The difficulty of this site lies in its mixture. A greasy patch of leucine, phenylalanine, methionine and proline needs broad, nonpolar cover, yet it is edged by acidic side chains on one side and basic ones on the other, with a loop whose exposed backbone offers hydrogen bonds. A binder had to fill the patch without burying a charge there, and still satisfy the polar rim.

The target was the pentacotripeptide-repeat region of a PRORP domain-containing protein from *Ensete ventricosum*, and the binder was a nanobody. Structures and verdicts on binding alike were computed, not measured at the bench. Residues were numbered sequentially along each chain.

Target sequence: MSHFGRLRSLALPFMALEPKLLELFHEMQEEGLMPNSVTFVAVLTVCGHAGLVDKGIRIFESMKQRCNIKSGVEHYGCAVDLLARSGRLSEALNVIAKVP

Starting nanobody sequence: QVQLQESGGGLVAAGGSLRLSCAASGNSFSLYAYGWYRQAPGKERELVASIGTSGRANYADSVKGRFTISRDNAKNTVYLAMASLKPEDTAVYYCAAWRFEDDPDDPDSIKFYLYWGQGTQVTVSS

On the target, L22, F25, M34, P35, F40, I59 and C67 formed most of the greasy surface. E30 and E31 supplied the acidic edge, K55 and R66 the basic one, and G32 and L33 lay in the exposed loop. In the starting model, the nanobody's CDR2 worked the acidic edge: T53 and S54 paired backbone to backbone with target Q29 and E30, and R56 formed a salt bridge with E31. CDR3 covered the greasy patch with W98, F100, I110, F112 and L114.

## Design 1: L114→W

This design made one swap near the end of CDR3, L114→W. Predicted binding improved, and the swap was carried forward. L114 had packed on target M34 and C67; W114 kept both and added P35. Around it, the binder's L47 and S50 also came to pack on M34, and N58 gained a side-chain hydrogen bond to the backbone of G32, while W98 let go of G32 and L33. A likely reason is that the larger aromatic ring covered more of this nonpolar surface.

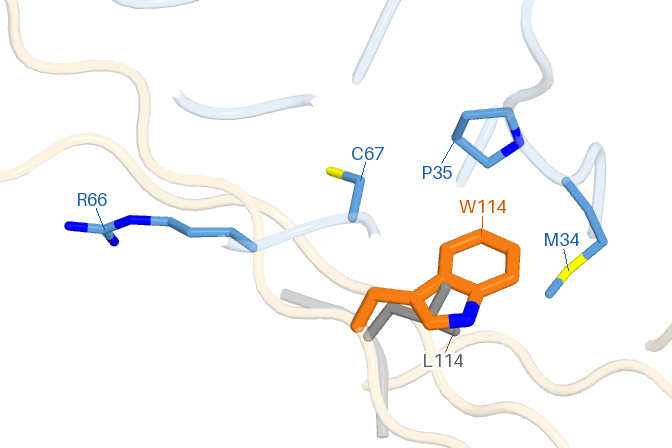
Close-up of L114→W, with the old side chain in gray, the new one in orange and target residues M34, P35, R66 and C67 in blue. Each close-up shows one of several predicted models, with close polar atoms joined by dashes; only those that persist from model to model count as bonds in the text.

## Design 2: A33→L

Here the swap was A33→L in CDR1. Predicted binding was essentially unchanged, so the best design so far kept A33. The alanine had packed on target Q29 alone; the leucine held Q29 and reached G32 and M34 as well. W114 also touched I69. The extra nonpolar contact looked reasonable beside M34, but the contacts do not explain why it brought no predicted gain.

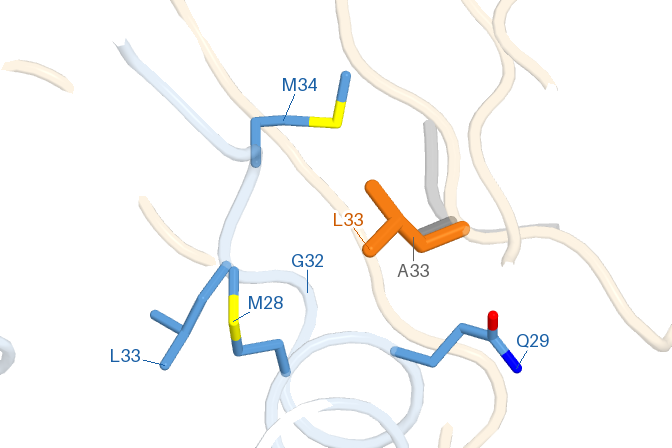
Close-up of A33→L beside target residues M28, Q29, G32, L33 and M34.

## Design 3: L31→H with W114→V

This design joined a CDR1 swap, L31→H, to a CDR3 swap, W114→V. The pair was computed to be unfavorable and was dropped. H31 preserved the backbone hydrogen bond that L31 had made to target Q29. V114 still packed on M34 and C67 but lost P35; L47 and S50 came away from M34, and N58 lost its hydrogen bond to the backbone of G32. W98 recovered G32 and L33, and F100 gained P35. Valine's smaller side chain probably left the patch less well covered, though the pairing prevents a firm assignment.

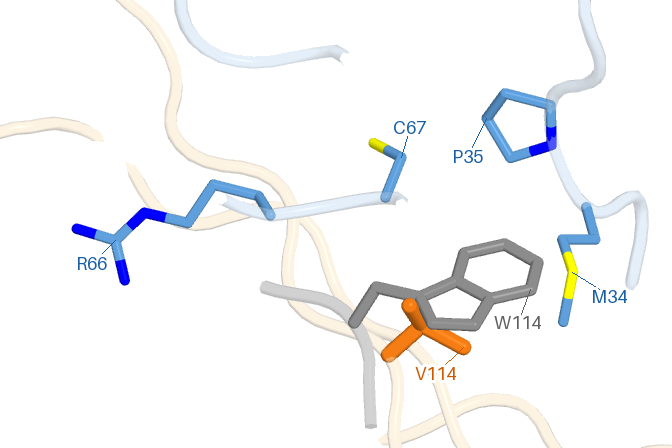
Close-up of W114→V, with target residues M34, P35, R66 and C67.

## Design 4: G52→A with F100→L

The swaps were G52→A in CDR2 and F100→L in CDR3. Together they reduced predicted binding, and neither was kept. G52 had sat close to target Q29, E30, E31 and G32 with little real contact; A52 packed on E30 and E31. F100 had packed on L22, F25 and H26 and made a backbone hydrogen bond to Q29, whereas L100 kept only F25. The backbone pairings of T53 with Q29 and S54 with E30 also disappeared, and new contacts from W98 and F112 did not make up for them. Losing the aromatic ring may have mattered, as may the extra bulk at 52; this design could not separate them.

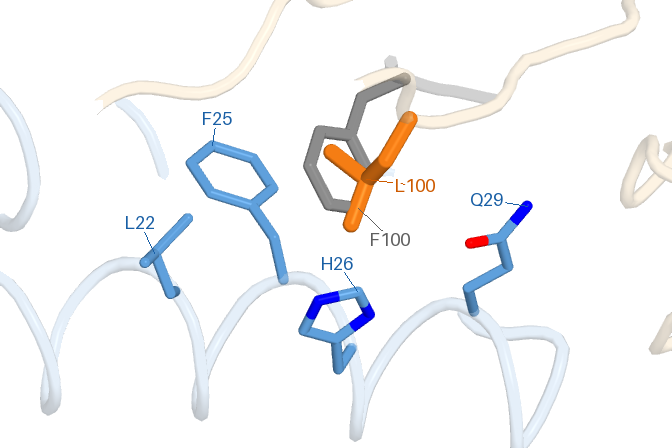
Close-up of F100→L, with target residues L22, F25, H26 and Q29.

## Design 5: N58→S with W98→F

This design combined N58→S in CDR2 with W98→F in CDR3. The modelled interaction was about as strong as before, and the best design so far stood. N58 had hydrogen-bonded through its side chain to the backbone of target E31 and G32; S58 merely sat near E31. F98 gave up M28 but still packed on Q29, M34 and P35, and T53 gained a backbone hydrogen bond with E30. Phenylalanine is still aromatic and nonpolar, which may be why most of the packing at 98 survived.

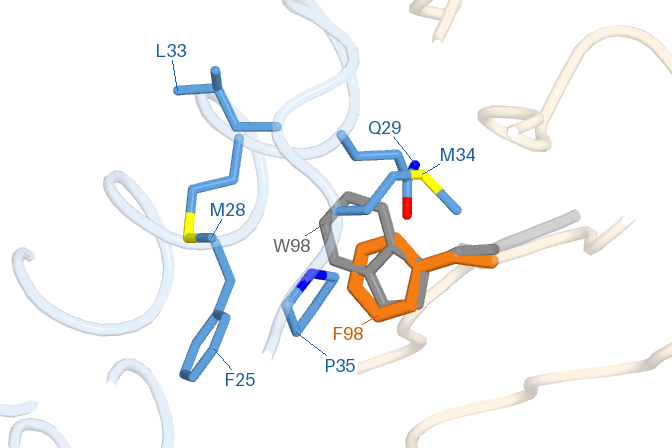
Close-up of W98→F, with target residues F25, M28, Q29, L33, M34 and P35.

## Design 6: G35→T with F112→D

G35→T in CDR1 was tried with F112→D in CDR3. Predicted binding was reduced, and both swaps were set aside. T35, like G35, only grazed target M34. At 112 the change was drastic: phenylalanine had packed on F25, F40, I59 and C67, while aspartate turned to R66, packing on it and forming a salt bridge. The new charge pair probably did not repay the lost nonpolar packing, although G35→T could have contributed.

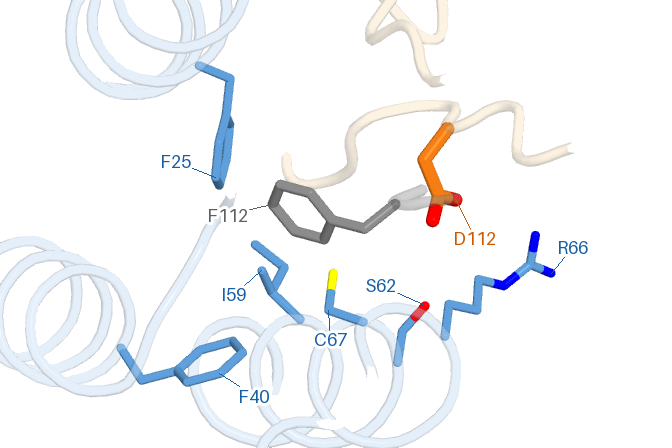
Close-up of F112→D, with target residues F25, F40, I59, S62, R66 and C67.

## Design 7: A33→L, W98→F, F100→W and I110→V

Four swaps came together: A33→L in CDR1, and W98→F, F100→W and I110→V in CDR3. The modelled interaction got stronger, and all four were carried forward. L33 again reached target Q29, G32 and M34, and F98 held M34 and P35. W100 kept the contacts of F100 with L22, F25 and H26 and its backbone hydrogen bond to Q29, then added packing on Q29 and a side-chain hydrogen bond to the backbone of F25. V110 gave up the packing of I110 on L22 and F25, lying loosely near K55 and I59. The larger tryptophan may have helped by filling more of the greasy surface, but the gain belonged to the set.

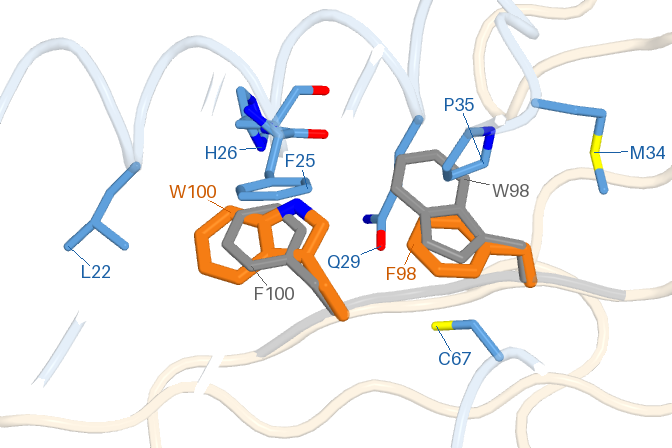
Close-up of F100→W and W98→F, with target residues L22, F25, H26, Q29, M34, P35 and C67.

## Design 8: L31→G, G35→A, G52→A and D108→Y

This design carried L31→G and G35→A in CDR1, G52→A in CDR2 and D108→Y in CDR3. Predicted binding fell sharply, and the previous best design remained in place. D108 had packed on target D54 despite their like charges; Y108 removed that clash of charge but found only a loose position near K55. A35 gained packing on M34, while G31 and A52 made little contact, as their predecessors had. T53 lost its backbone hydrogen bond with Q29, and S54 its packing on E30. Weakened CDR2 contacts fit the result, but no single swap could be blamed.

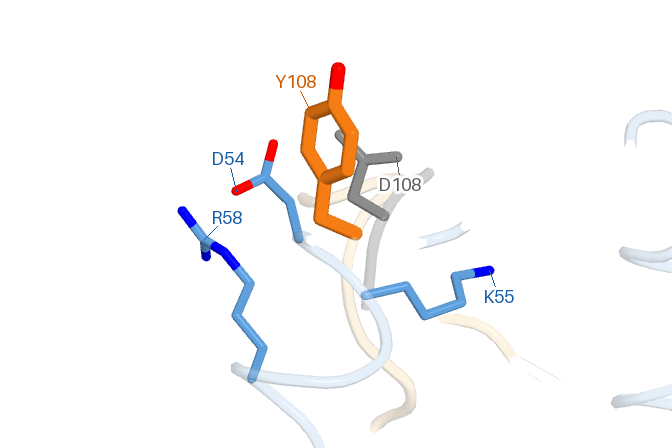
Close-up of D108→Y, with target residues D54, K55 and R58.

## Design 9: E101→P with F112→Y

Both swaps were in CDR3: E101→P and F112→Y. Predicted binding improved, making this the best design so far. E101 had no steady contact with the target, and P101 only came near L22. Y112 released F25 but kept F40, I59 and C67, packed on R66, and added a side-chain hydrogen bond to S62 and a backbone one to R66. Elsewhere, F98 gained F25 and Q29, and D106 formed a salt bridge with K55, while W100 lost its side-chain hydrogen bond to F25. Tyrosine suited a place both greasy and polar, being aromatic with a hydroxyl, but the share owed to P101 stayed unknown.

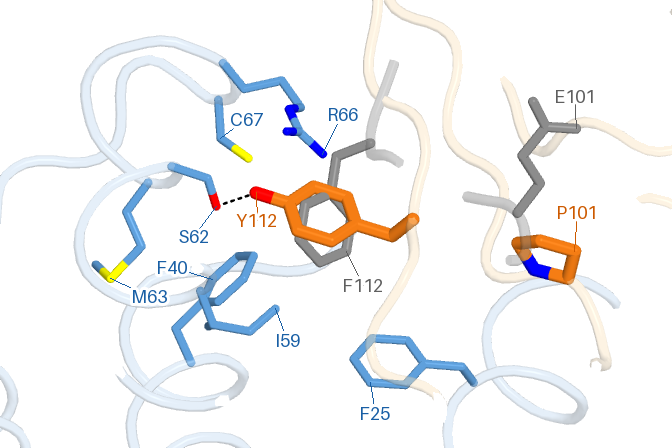
Close-up of F112→Y and E101→P, with target residues F25, F40, I59, S62, M63, R66 and C67.

## Design 10: Y112→Q

A single swap, Y112→Q, was made in CDR3. It was computed to be strongly unfavorable and was not kept. The binder shifted on the target, and Q112 was left with no steady contact where Y112 had packed on F40, I59, R66 and C67 and hydrogen-bonded to S62 and R66. F98 lost F25 and Q29, and the D106 salt bridge to K55 vanished; new packing by S50 and W100 did not compensate. Glutamine is polar but has no aromatic ring, which probably made it a poor substitute on this greasy surface.

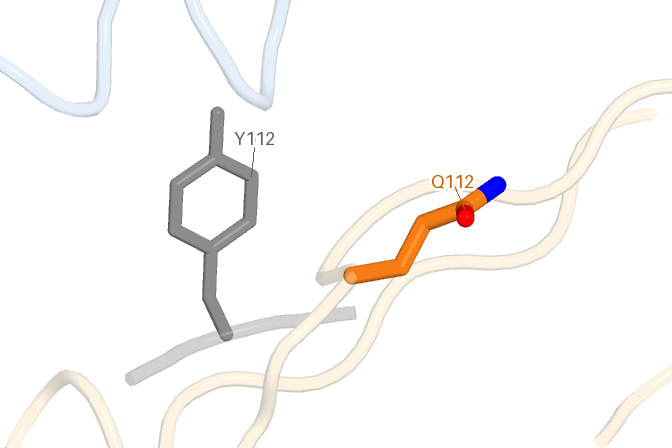
Close-up of Y112→Q, with the old binder laid onto the new pose and no target residue near enough to be drawn.

## Design 11: R56→T with D106→E

R56→T in CDR2 was paired with D106→E in CDR3. Predicted binding was reduced, and the best design so far was retained. R56 had packed on target E31 and formed a salt bridge with it; T56 kept only the packing. E106 carried the same charge as D106 yet lost the salt bridge to K55, and F98 lost F25 and Q29. Losing charge pairs at both edges plausibly hurt, but the two effects were not separated.

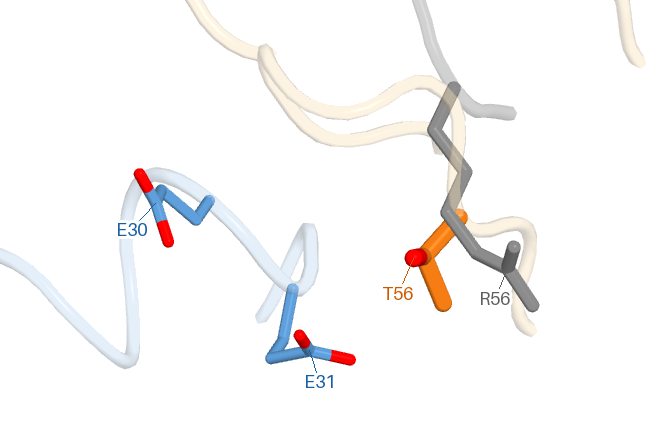
Close-up of R56→T, with target residues E30 and E31.

## Design 12: G52→R

The only swap was G52→R in CDR2. Predicted binding dropped steeply, and G52 stayed. The glycine had lain close to target Q29, E30, E31 and G32 without substantial packing. With arginine, the model gave no trustworthy placement of the binder, so there were no new contacts to interpret. Since a positive charge should have suited the nearby glutamates, size was the likelier problem.

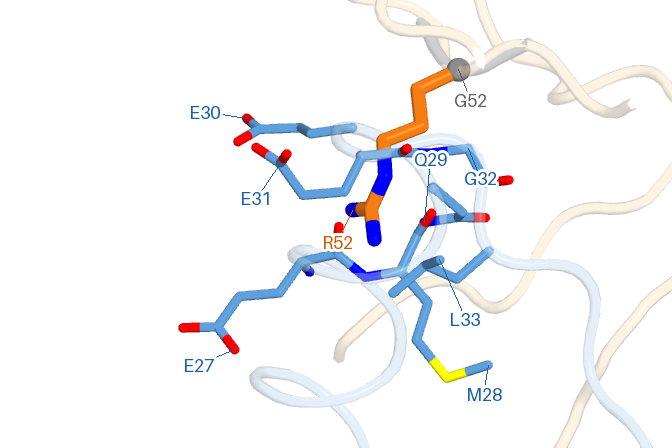
Close-up of G52→R, laid onto the earlier design's pose, with target residues E27, M28, Q29, E30, E31, G32 and L33.

## Design 13: R99→Y

In CDR3, R99→Y was tested alone. It left predicted binding unchanged and was not adopted. R99 had been only loosely near target Q29, and Y99 was no closer. With so little contact on either side of the swap, a neutral result was unsurprising.

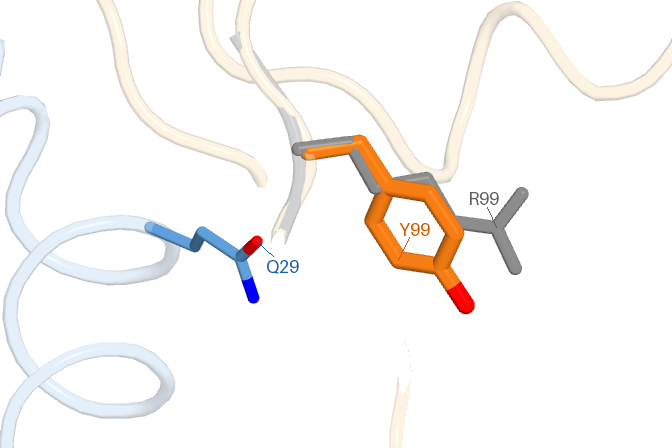
Close-up of R99→Y, with target residue Q29.

## Design 14: T53→N

This design swapped T53→N in CDR2. The modelled interaction became much weaker, and T53 was retained. N53 kept the backbone hydrogen bond with target Q29, but its packing moved from Q29 to E30. Farther away, F98 lost F25 and Q29, and D106 lost its salt bridge to K55, while L31, S50 and W100 picked up contacts. Asparagine's larger, more polar side chain may have fitted less well, though the local contacts only partly account for so large a drop.

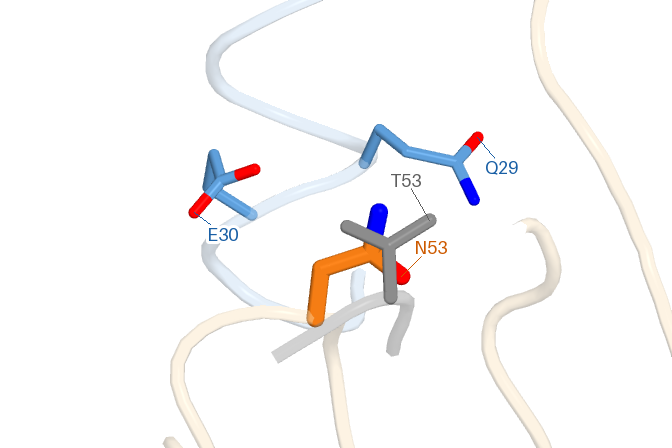
Close-up of T53→N, with target residues Q29 and E30.

## Design 15: L33→A

Binder residue L33 in CDR1 was returned to alanine, L33→A. Predicted binding was again about the same, and the leucine stayed. A33 kept Q29 but lost the packing on target G32, L33 and M34, and F98 let go of F25. S50 gained M34, and T53 gained a backbone hydrogen bond with E30. Those gains may have offset the lost nonpolar contact.

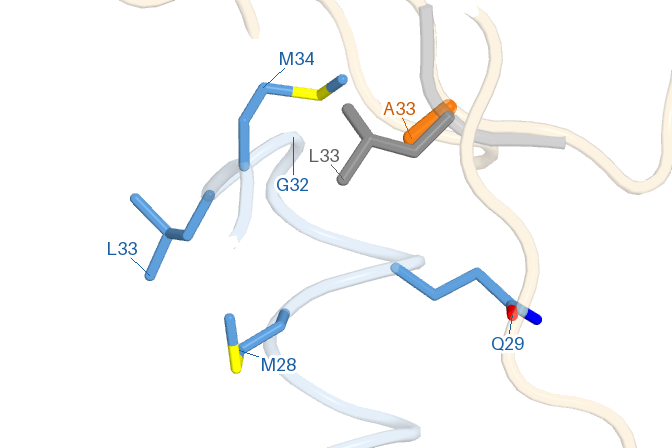
Close-up of L33→A, with target residues M28, Q29, G32, L33 and M34.

## Design 16: Y112→F with W114→M

Two CDR3 swaps were joined, Y112→F and W114→M. Predicted binding was greatly reduced, and neither was carried forward. F112 packed on target F25, F40, S62 and C67 but lost I59, R66 and both hydrogen bonds. M114 held only C67, where W114 had also covered M34, P35 and R66. The D106 salt bridge to K55 went too. Losing tyrosine's hydroxyl and tryptophan's broad ring could each have contributed; the pair did not show which counted more.

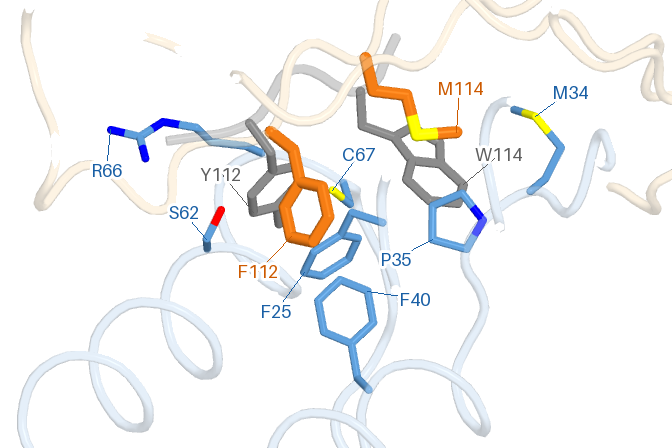
Close-up of Y112→F and W114→M, with target residues F25, M34, P35, F40, S62, R66 and C67.

## The best design and what the target wanted

The best design overall was the one that introduced E101→P and F112→Y, on top of L114→W and the four swaps A33→L, W98→F, F100→W and I110→V. Its predicted binding was far better than that of the starting nanobody.

Final nanobody sequence: QVQLQESGGGLVAAGGSLRLSCAASGNSFSLYLYGWYRQAPGKERELVASIGTSGRANYADSVKGRFTISRDNAKNTVYLAMASLKPEDTAVYYCAAFRWPDDPDDPDSVKYYWYWGQGTQVTVSS

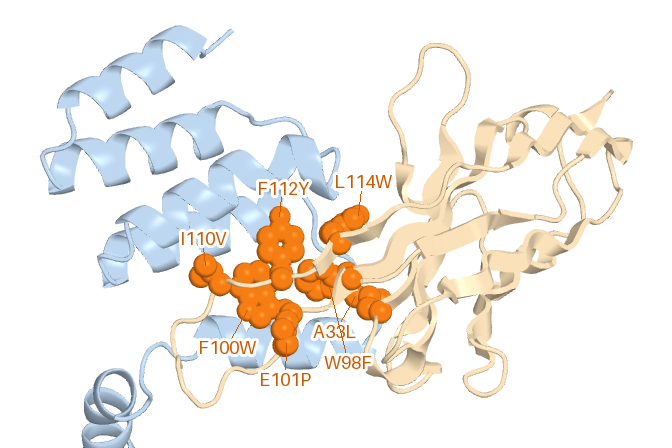
The whole final complex, with the target in pale blue, the binder in pale orange and the side chains that differ from the start as orange spheres.

The predictions favored a CDR3 that covered the greasy patch with aromatic side chains. Position 114 gave the clearest case: tryptophan improved on leucine by itself, and valine and methionine appeared only in losing pairs. Position 112 favored an aromatic residue, with tyrosine the best supported; glutamine alone was very costly, and aspartate fared poorly in company. Tyrosine's edge over phenylalanine was likely but never isolated. Tryptophan at 100 came with a gain and leucine with a loss, both alongside other swaps.

On the acidic edge, the predictions favored keeping T53, whose change to asparagine was costly, and leaving glycine at 52, where arginine was highly unfavorable and alanine appeared only in losing combinations. Keeping R56 opposite target E31 and D106 opposite K55 was the prudent choice, though they were tested only together. Positions 33 and 99 tolerated change, and 98 seemed to accept either tryptophan or phenylalanine. What the predictions warned against was giving up aromatic cover over the patch, putting a charge in its middle, or adding bulk at 52.